The target is a DRBM domain-containing protein from Neoptera, or possibly one domain of it. Its site is a largely helical surface with a short stretch of loop, and the binder is a 114-residue nanobody.

Target sequence: MLQSAVLKVQTFNYVQFLQEIASEQQFEVTYVDIEEKTITGKCQCLVQLSTLPVAVCHGQGGTSKEAQTEAALHALEYLKIMTRK

Starting nanobody: DVQLQESGGGLVQAGGSLRLSCAASGSVSSFFAWGWWRQAPGKEREFVARILFSGMTKLADSVKGRFTISIDSAENTLALQMNRLKPEDTAVYYCFAIGRGGYWGQGTQVTVSS

In silico complex, binder last:
């Protein structure tokens, strides 16, 4: 149900959003799950962007999907920094 | 937490123009994207336009050539300039932002009379 002031989405699908940007700007997105857990037992994932230069970002989470989502978020943050003038 | 507040809606005759504004609480530099959706009565919410952090814009085919989207970073506002309005543009227009979450405004009514 919409609130009178603000509609807030607590979880956003960053993986899908990154894919849309990649398609629009014509680079590839490749996720690599890391078999080893972190010292606190979390799943890990890398995401590689075939940009120039190539970028690799890391994510972790309680599930493989959460780790992938965080990797995508970090990739978006990286892209924002790299496109600043 | 980001809060978005739309303004600028109203009643306008076909062929006319309106400029919508969306004010954001906090710094817009945290957004990956900032844009507009709209929803006509009895229809699903439909994409209108958005700006990415890179400055790259995308507009729905139905509004290309008529609508322009821009950001005023000094005032922390997003604008949608709507020209050559048609009755089919009648809808509630929602501002949205994507950052460390997804955020929607309350919406502003735009009514285009024939």
């Amino acid at each position: 149900m919409l609130q009178s002031a603000v509609l807030k989405v607590q979880t956003f699908n960053y993986v899908q959003f990154l894919q849309e940007i990649a398609s629009e700007q014509q680079f590839e997105v490749t996720y690599v799950d890391i078999e080893e857990k972190t010292i606190t037992g979390k799943c890990q994932c890398l995401v590689q962007l075939s940009t120039l230069p190539v970028a690799v970002c890391h994510g972790q989470g309680g599930t493989s999907k959460e780790a992938q989502t965080e990797a995508a978020l970090h990739a978006l943050e990286y892209l924002k920094i790299m496109t600043r003038k | 937490d980001v809060q978005l507040q739309e303004s600028g809606g109203g009643l306008v005759q076909a062929g006319g123009s309106l400029r919508l504004s969306c004010a954001a609480s906090g710094s817009v530099s945290s957004f990956f994207a900032w844009g507009w959706w709209r929803q006509a009565p009895g229809k699903e919410r439909e994409f209108v336009a958005r700006i990415l952090f890179s400055g790259m814009t995308k507009l729905a085919d139905s509004v290309k050539g008529r609508f322009t989207i821009s950001i005023d970073s000094a005032e922390n506002t997003l604008a949608l300039q709507m020209n050559r309005l048609k009755p089919e543009d009648t809808a509630v227009y929602y501002c949205f932002a994507i950052g460390r979450g997804g955020y929607w405004g309350q919406g502003t009514q735009v009514t285009v009379s024939s």

Structures and binding outcomes alike are computed, so treat them as plausible estimates, not measurements. Numbering is sequential along each chain, without an antibody scheme. Each mutant is made from, and compared with, the incumbent, the best design so far. The first incumbent is the starting nanobody, which has no reliable placement on the target.

## Mutant 1

Versus the incumbent, S29D+F32Y is predicted to bind worse. These CDR1 substitutions add a negative charge and a hydroxyl group, but the nanobody still finds no clear pose, so contacts cannot explain the decline. The starting design stays.

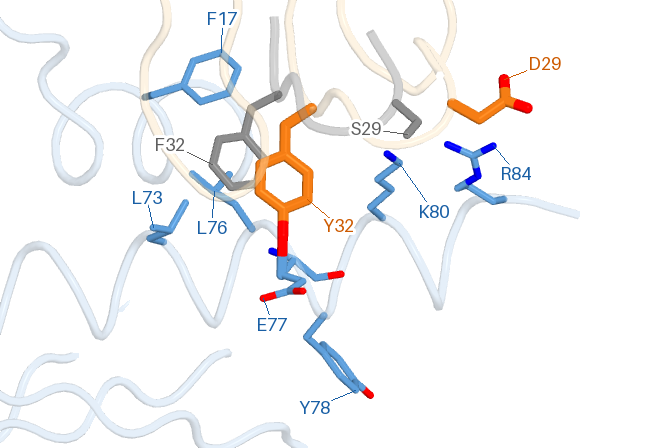
S29D+F32Y, with old side chains gray, new ones orange, and target residues including F17, L76, E77 and K80 blue. Dashes in these pictures mark polar contacts in a single prediction; the description keeps to bonds found in a majority of the models.

## Mutant 2

F32L+L52A+I98V is predicted to make a better binder. A defined pose appears, with binder L32 against target Y14, L76 and K80, A52 in CDR2 on target F17, and V98 in CDR3 on target F12 and Y14. Each substitution shrinks a hydrophobic side chain, plausibly making room for the target's aromatic rings, though none can be credited alone. This mutant becomes the incumbent.

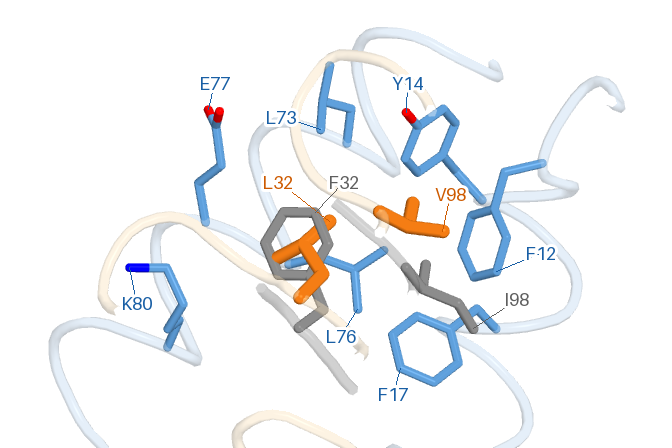
F32L+I98V beside target F12, Y14, L76 and K80.

## Mutant 3

For V28I+S54T, the computed verdict is favorable. Binder S54 only grazes target I21, E24, Q25 and T83, whereas threonine, with its extra methyl group, settles onto I21. The pose shifts, bringing binder M56 against target E20 and I21. Neither residue at CDR1 position 28 makes a lasting contact, although an indirect contribution is possible. Both substitutions are kept.

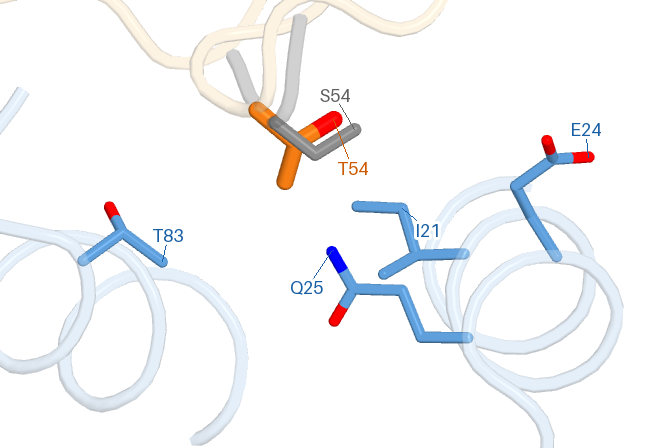
S54T among target I21, E24, Q25 and T83.

## Mutant 4

F53Y+R100Y leaves the nanobody a weaker binder in the prediction. Tyrosine at CDR2 position 53 retains target L79 and K80 but loses I21, as does binder M56. In CDR3, Y100 still rests on target L73, but arginine's salt bridge to target E77 and the backbone hydrogen bond to target Y14 disappear. Either substitution could be costly, and neither is kept.

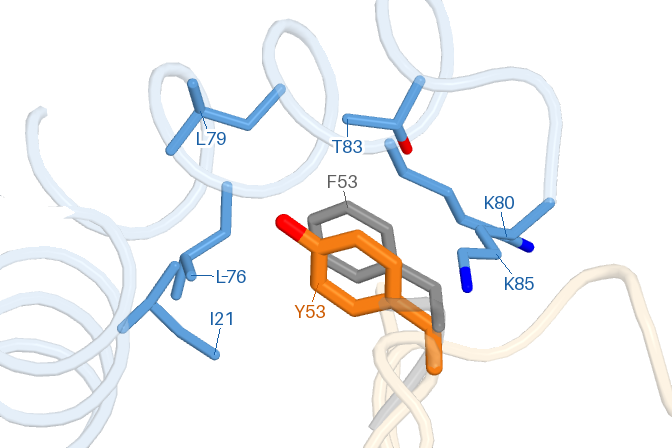
F53Y near target I21, L79, K80 and K85.

## Mutant 5

F53Y alone weakens predicted binding. Again the ring stays on target L79 and K80 and leaves I21. This isolates a cost for the added hydroxyl, probably because a polar tip sits poorly in this greasy patch. The incumbent keeps F53.

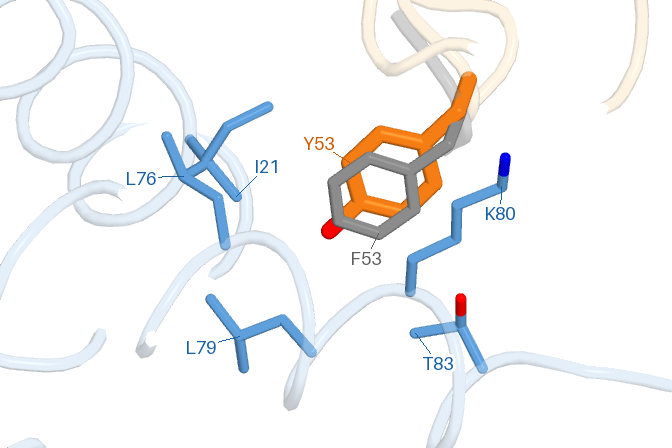
F53Y with target I21, L76, L79 and K80.

## Mutant 6

T54W+M56R is expected to bind far worse than the incumbent. Before the change, binder T54 lies on target I21, and M56 spans target E20, I21 and E24. Afterward, the nanobody cannot be placed with confidence. Arginine might seem suited to those glutamates, but together with a bulky tryptophan it may overcrowd CDR2. The pair is dropped.

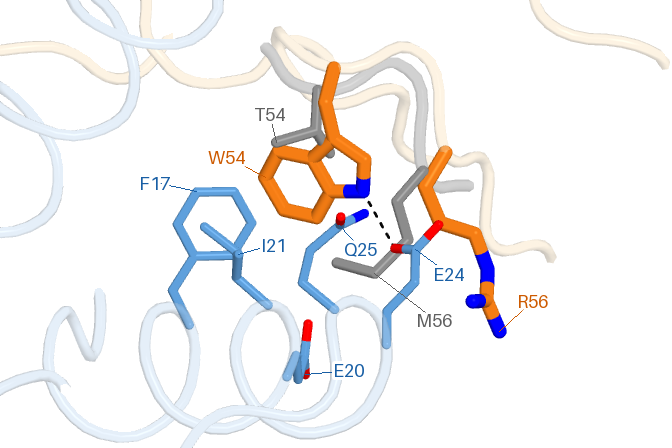
T54W+M56R alongside target E20, I21, E24 and Q25.

## Mutant 7

R50M+G101L is predicted to leave binding about unchanged. Binder R50 lies against target F17 and forms a salt bridge with E20. Methionine gives up that bridge but keeps F17 and reaches target F12, so hydrophobic contact may compensate for the lost charge pair. At binder position 101, leucine loses glycine's faint touch on target Y14. With no clear gain, the incumbent stands.

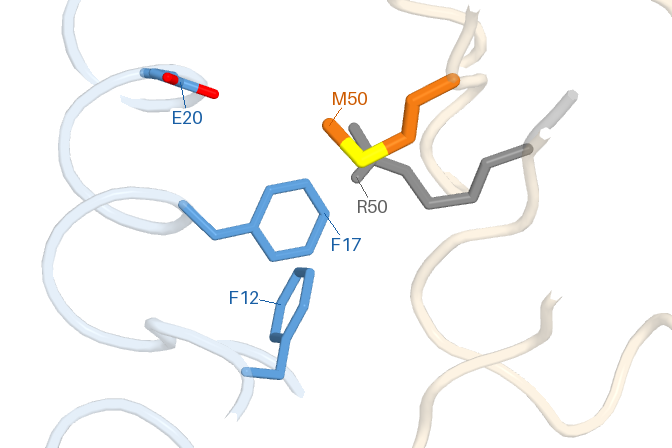
R50M facing target F12, F17 and E20.

## Mutant 8

The modelled verdict on A33I+R50L is unfavorable. In CDR1, isoleucine adds target F12 to alanine's contact with F17, while binder L32 picks up target E77 and binder M56 picks up target F17. Yet L50 holds neither target F17 nor E20. Unlike methionine, it offers nothing in place of the salt bridge, which may outweigh the gains. Both substitutions are discarded.

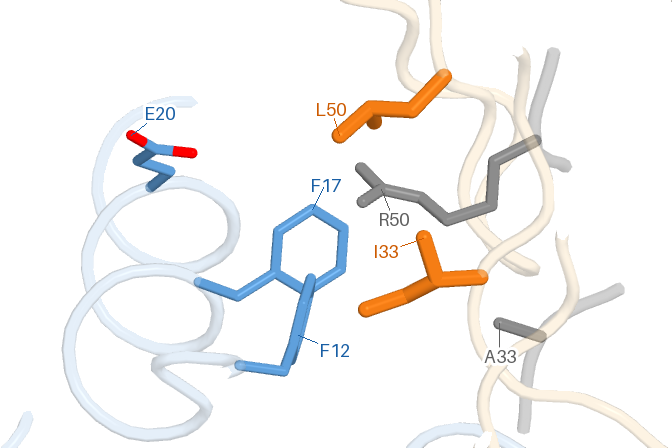
A33I+R50L next to target F12, F17 and E20.

## Mutant 9

F31Y+L32F yields a weaker predicted binder. Either ring at binder position 31 merely brushes target K80. Restoring F32 extends leucine's contacts with target L76 and K80 to include Y14, F17, L73 and E77. The contacts do not explain the decline, though a ring touching so much may be wedged in too tightly. The incumbent is retained.

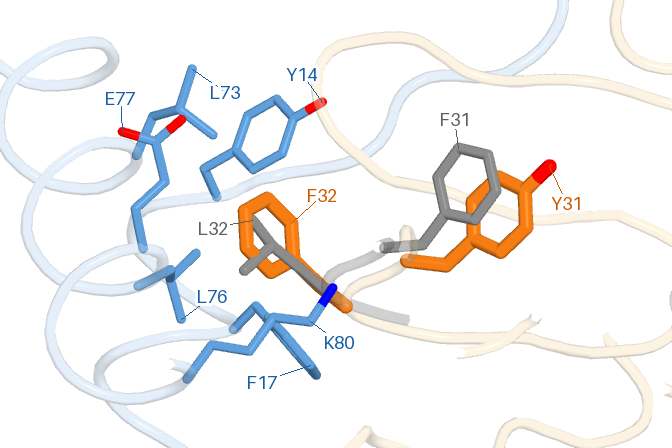
F31Y+L32F amid target Y14, F17, L73, L76, E77 and K80.

## Mutant 10

Against the incumbent, S30Y+L32I+F53M is computed to bind far worse. No dependable pose remains. Binder S30 is peripheral in the incumbent, but L32 and F53 together cover target I21, L76, L79 and K80. Both replacements there are hydrophobic, suggesting that shape matters too, although Y30 may share the blame. None is kept.

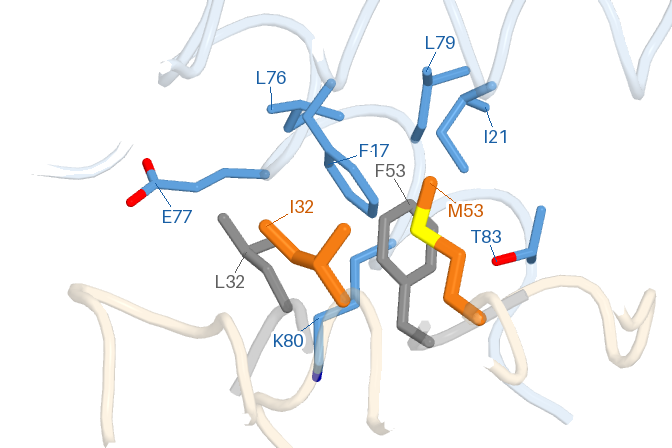
L32I+F53M near target F17, I21, L76, L79 and K80.

## Mutant 11

G102E is predicted to make the nanobody a better binder. Glycine at this CDR3 position has no stable contact, while glutamate lies along the target loop at T11 and F12 and hydrogen-bonds to the F12 backbone. The substitution stands alone, so it earns the credit. It probably helps by giving an exposed backbone group a partner, and it joins the incumbent.

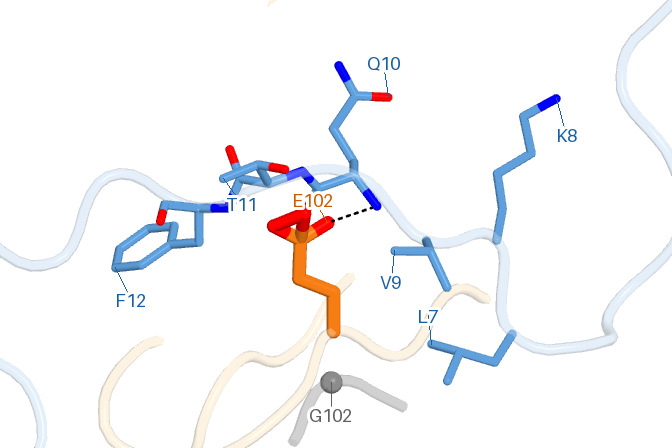
G102E beside target Q10, T11 and F12.

## Mutant 12

For S30D+T54L, the predicted verdict is strongly unfavorable. Binder position 30 still only skims target K80, but L54 leaves target I21 for Q25 and T83. Target Y14 loses both its packing with binder L32 and its hydrogen bond to the G99 backbone. Binder K58 replaces M56 in packing against target E20, and binder F96 meets target F12. The longer leucine may push the interface out of register. The incumbent stays.

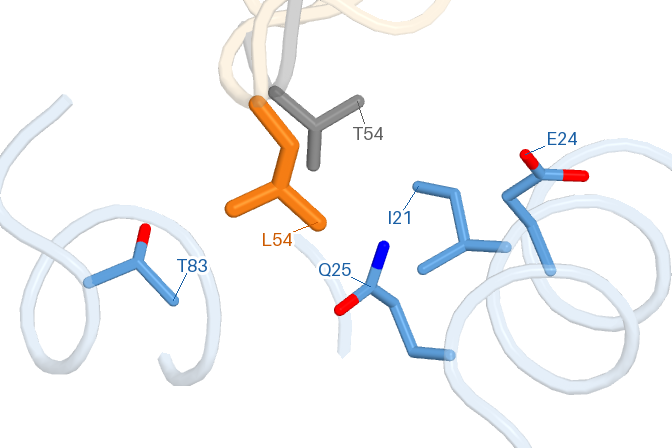
T54L among target I21, E24, Q25 and T83.

## Mutant 13

S30Y+L32M+M56N leaves a weaker binder, as modelled. Binder Y30 remains marginal, and M32 keeps target Y14 and L76 but trades K80 for L73 and E77. Binder N56 gains a hydrogen bond to target E24 while giving up methionine's contacts with E20 and I21. The new bond apparently cannot offset the other changes, and the mutant is set aside.

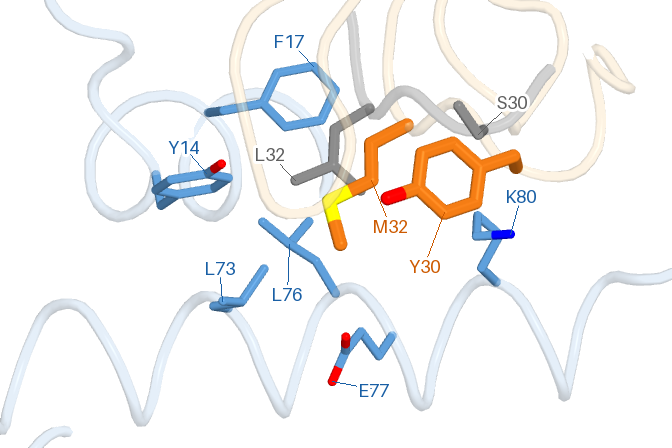
S30Y+L32M with target Y14, L73, L76, E77 and K80.

## Mutant 14

L32D+K58P+G99I greatly weakens predicted binding. The pose becomes uncertain, and each substitution is a suspect. Aspartate puts a charge where leucine meets target Y14 and L76. Proline removes binder K58's salt bridge to target E20. Isoleucine may distort the backbone through which binder G99 hydrogen-bonds to target Y14. All are dropped.

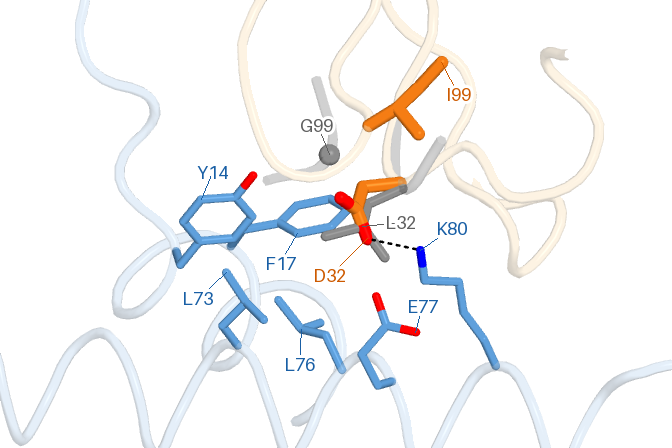
L32D+G99I near target Y14, L73, L76 and E77.

## Mutant 15

Versus the incumbent, M56G+G101N is predicted to bind better. Glycine surrenders methionine's packing on target E20, I21 and E24, retaining only a light touch on E24. Binder position 101 still just grazes target Y14. The visible gain lies elsewhere, as binder F53 now also reaches target F17 and L76. Removing a side chain may let CDR2 seat more closely, though N101 could contribute. Both carry forward.

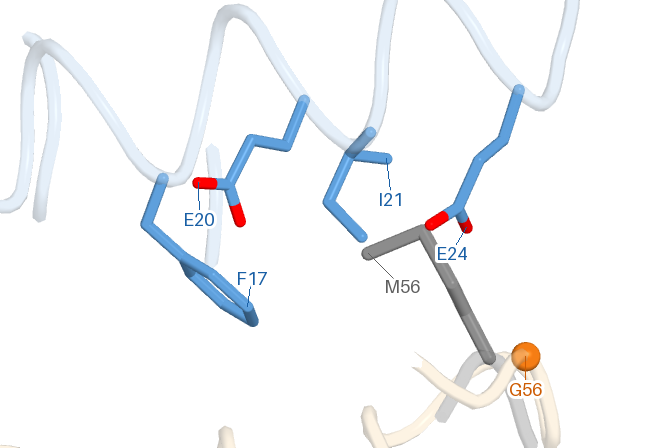
M56G opposite target F17, E20, I21 and E24.

## Mutant 16

R50Y+K58A is expected to make a much poorer binder. In the incumbent, R50 now forms salt bridges with target E20 and E24, and binder K58 also pairs with E20. Tyrosine keeps target F17 and hydrogen-bonds to E20, but alanine loses contact and the bridges vanish. Binder L32 also leaves target Y14, and binder R100 comes off target L73. Removing both positive charges likely suits this acidic patch badly, and the incumbent stands.

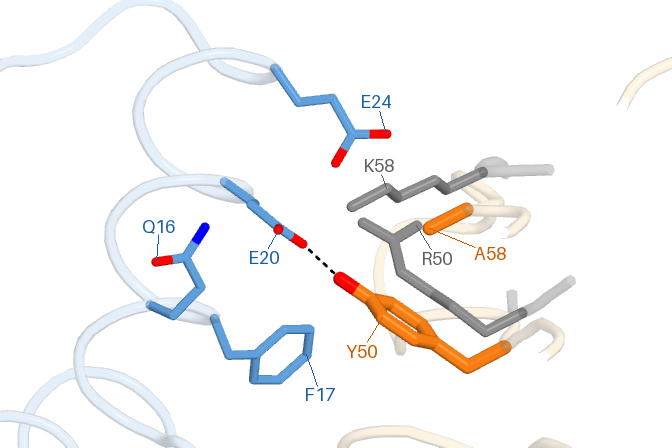
R50Y+K58A facing target Q16, F17, E20 and E24.

## Mutant 17

The computed verdict on L32Y+E102K is strongly unfavorable. Like phenylalanine earlier, Y32 spreads onto target F17, L73 and E77. It may displace its neighbors, since binder F53 loses target F17 and L76, and binder R100 loses target L73. Meanwhile, K102 rests on target Y14, abandoning Q10, T11 and F12, and lysine cannot accept a backbone hydrogen bond as glutamate can. Neither substitution is kept.

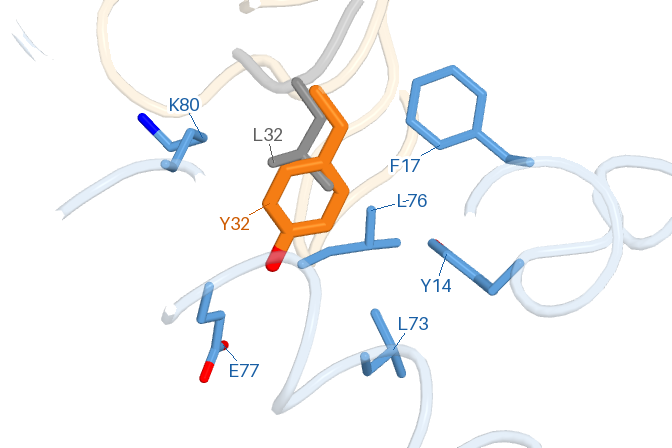
L32Y amid target Y14, F17, L73, L76, E77 and K80.

## Mutant 18

S30Q+A52V+R100M leaves a far weaker predicted binder. Binder Q30 gains a backbone hydrogen bond to target K80, V52 adds target I21, and L32 reaches target F17. However, M100 only lies against target L73 and E77, without the salt bridge or the backbone bond to target Y14. Binder R50 and F53 both lose target F17, and F53 also loses target L76. Lost polar anchoring and crowding by valine are both plausible causes. The incumbent holds.

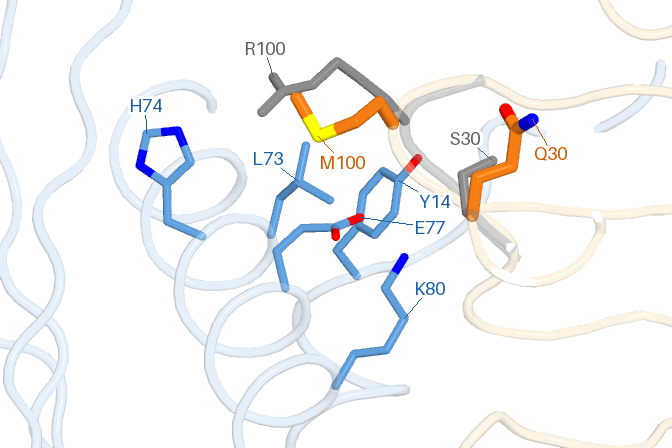
S30Q+R100M beside target Y14, L73, E77 and K80.

## Mutant 19

T54I+V98A sharply weakens modelled binding. Like leucine before it, I54 moves from target I21 to Q25, while A98 keeps target F12 but loses Y14. Binder L32 also loses target Y14, and binder F53 loses target I21. New links from binder A33 to target F12 and from binder E102 to target Y14 do not rescue it. Position 54 may now be too large, or 98 too small, and the pair is dropped.

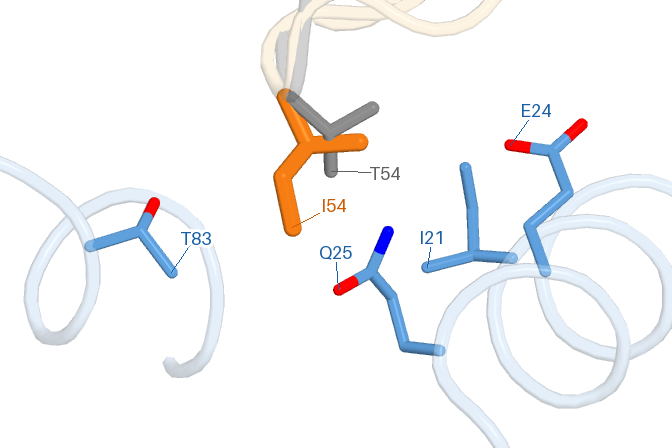
T54I among target I21, E24, Q25 and T83.

## What the target wants

The best design is mutant 15, which carries V28I+F32L+L52A+S54T+M56G+I98V+G101N+G102E. It is predicted to bind far better than the start, with a confidently modelled interface.

Final sequence: DVQLQESGGGLVQAGGSLRLSCAASGSISSFLAWGWWRQAPGKEREFVARIAFTGGTKLADSVKGRFTISIDSAENTLALQMNRLKPEDTAVYYCFAVGRNEYWGQGTQVTVSS

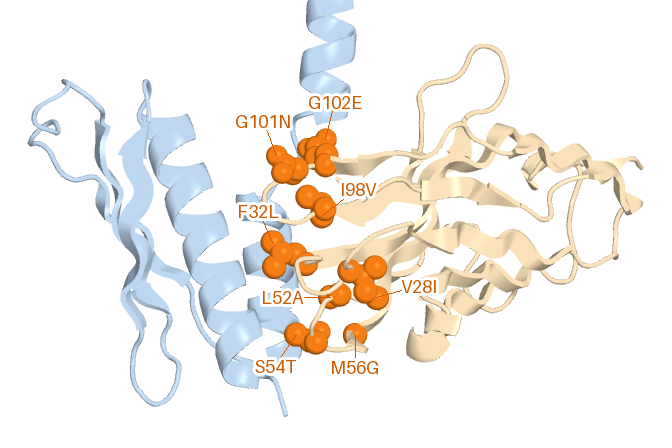
The final complex, with the target pale blue, the binder pale orange, and side chains that differ from the start as orange spheres.

The predictions favor a closely fitted hydrophobic center. Binder L32, A33, A52 and V98 supply modest side chains around target F12, Y14 and F17, while F53 lays a nonpolar ring across target F17, I21, L76, L79 and K80. Nearby, they favor compact threonine at binder position 54, and position 56 needs no side chain.

Around that center, they favor matched polar groups: binder R50 and K58 at the target's E20 and E24 patch, R100 opposite target E77, and E102 at the target F12 backbone. Methionine appears tolerable at position 50 with K58 present. Backbone hydrogen bonds tie binder G99 and R100 to target Y14 and binder S29 to target K80, while framework W104 rests on target V9.

The predictions argue against tyrosine at binder position 53. Less directly, because the evidence comes from combined substitutions, they also discourage aromatic or charged residues at 32, larger side chains at 54, and removing the charge at 100 or at both 50 and 58. Extra contacts seem to be of little use when they unseat the neighboring residues.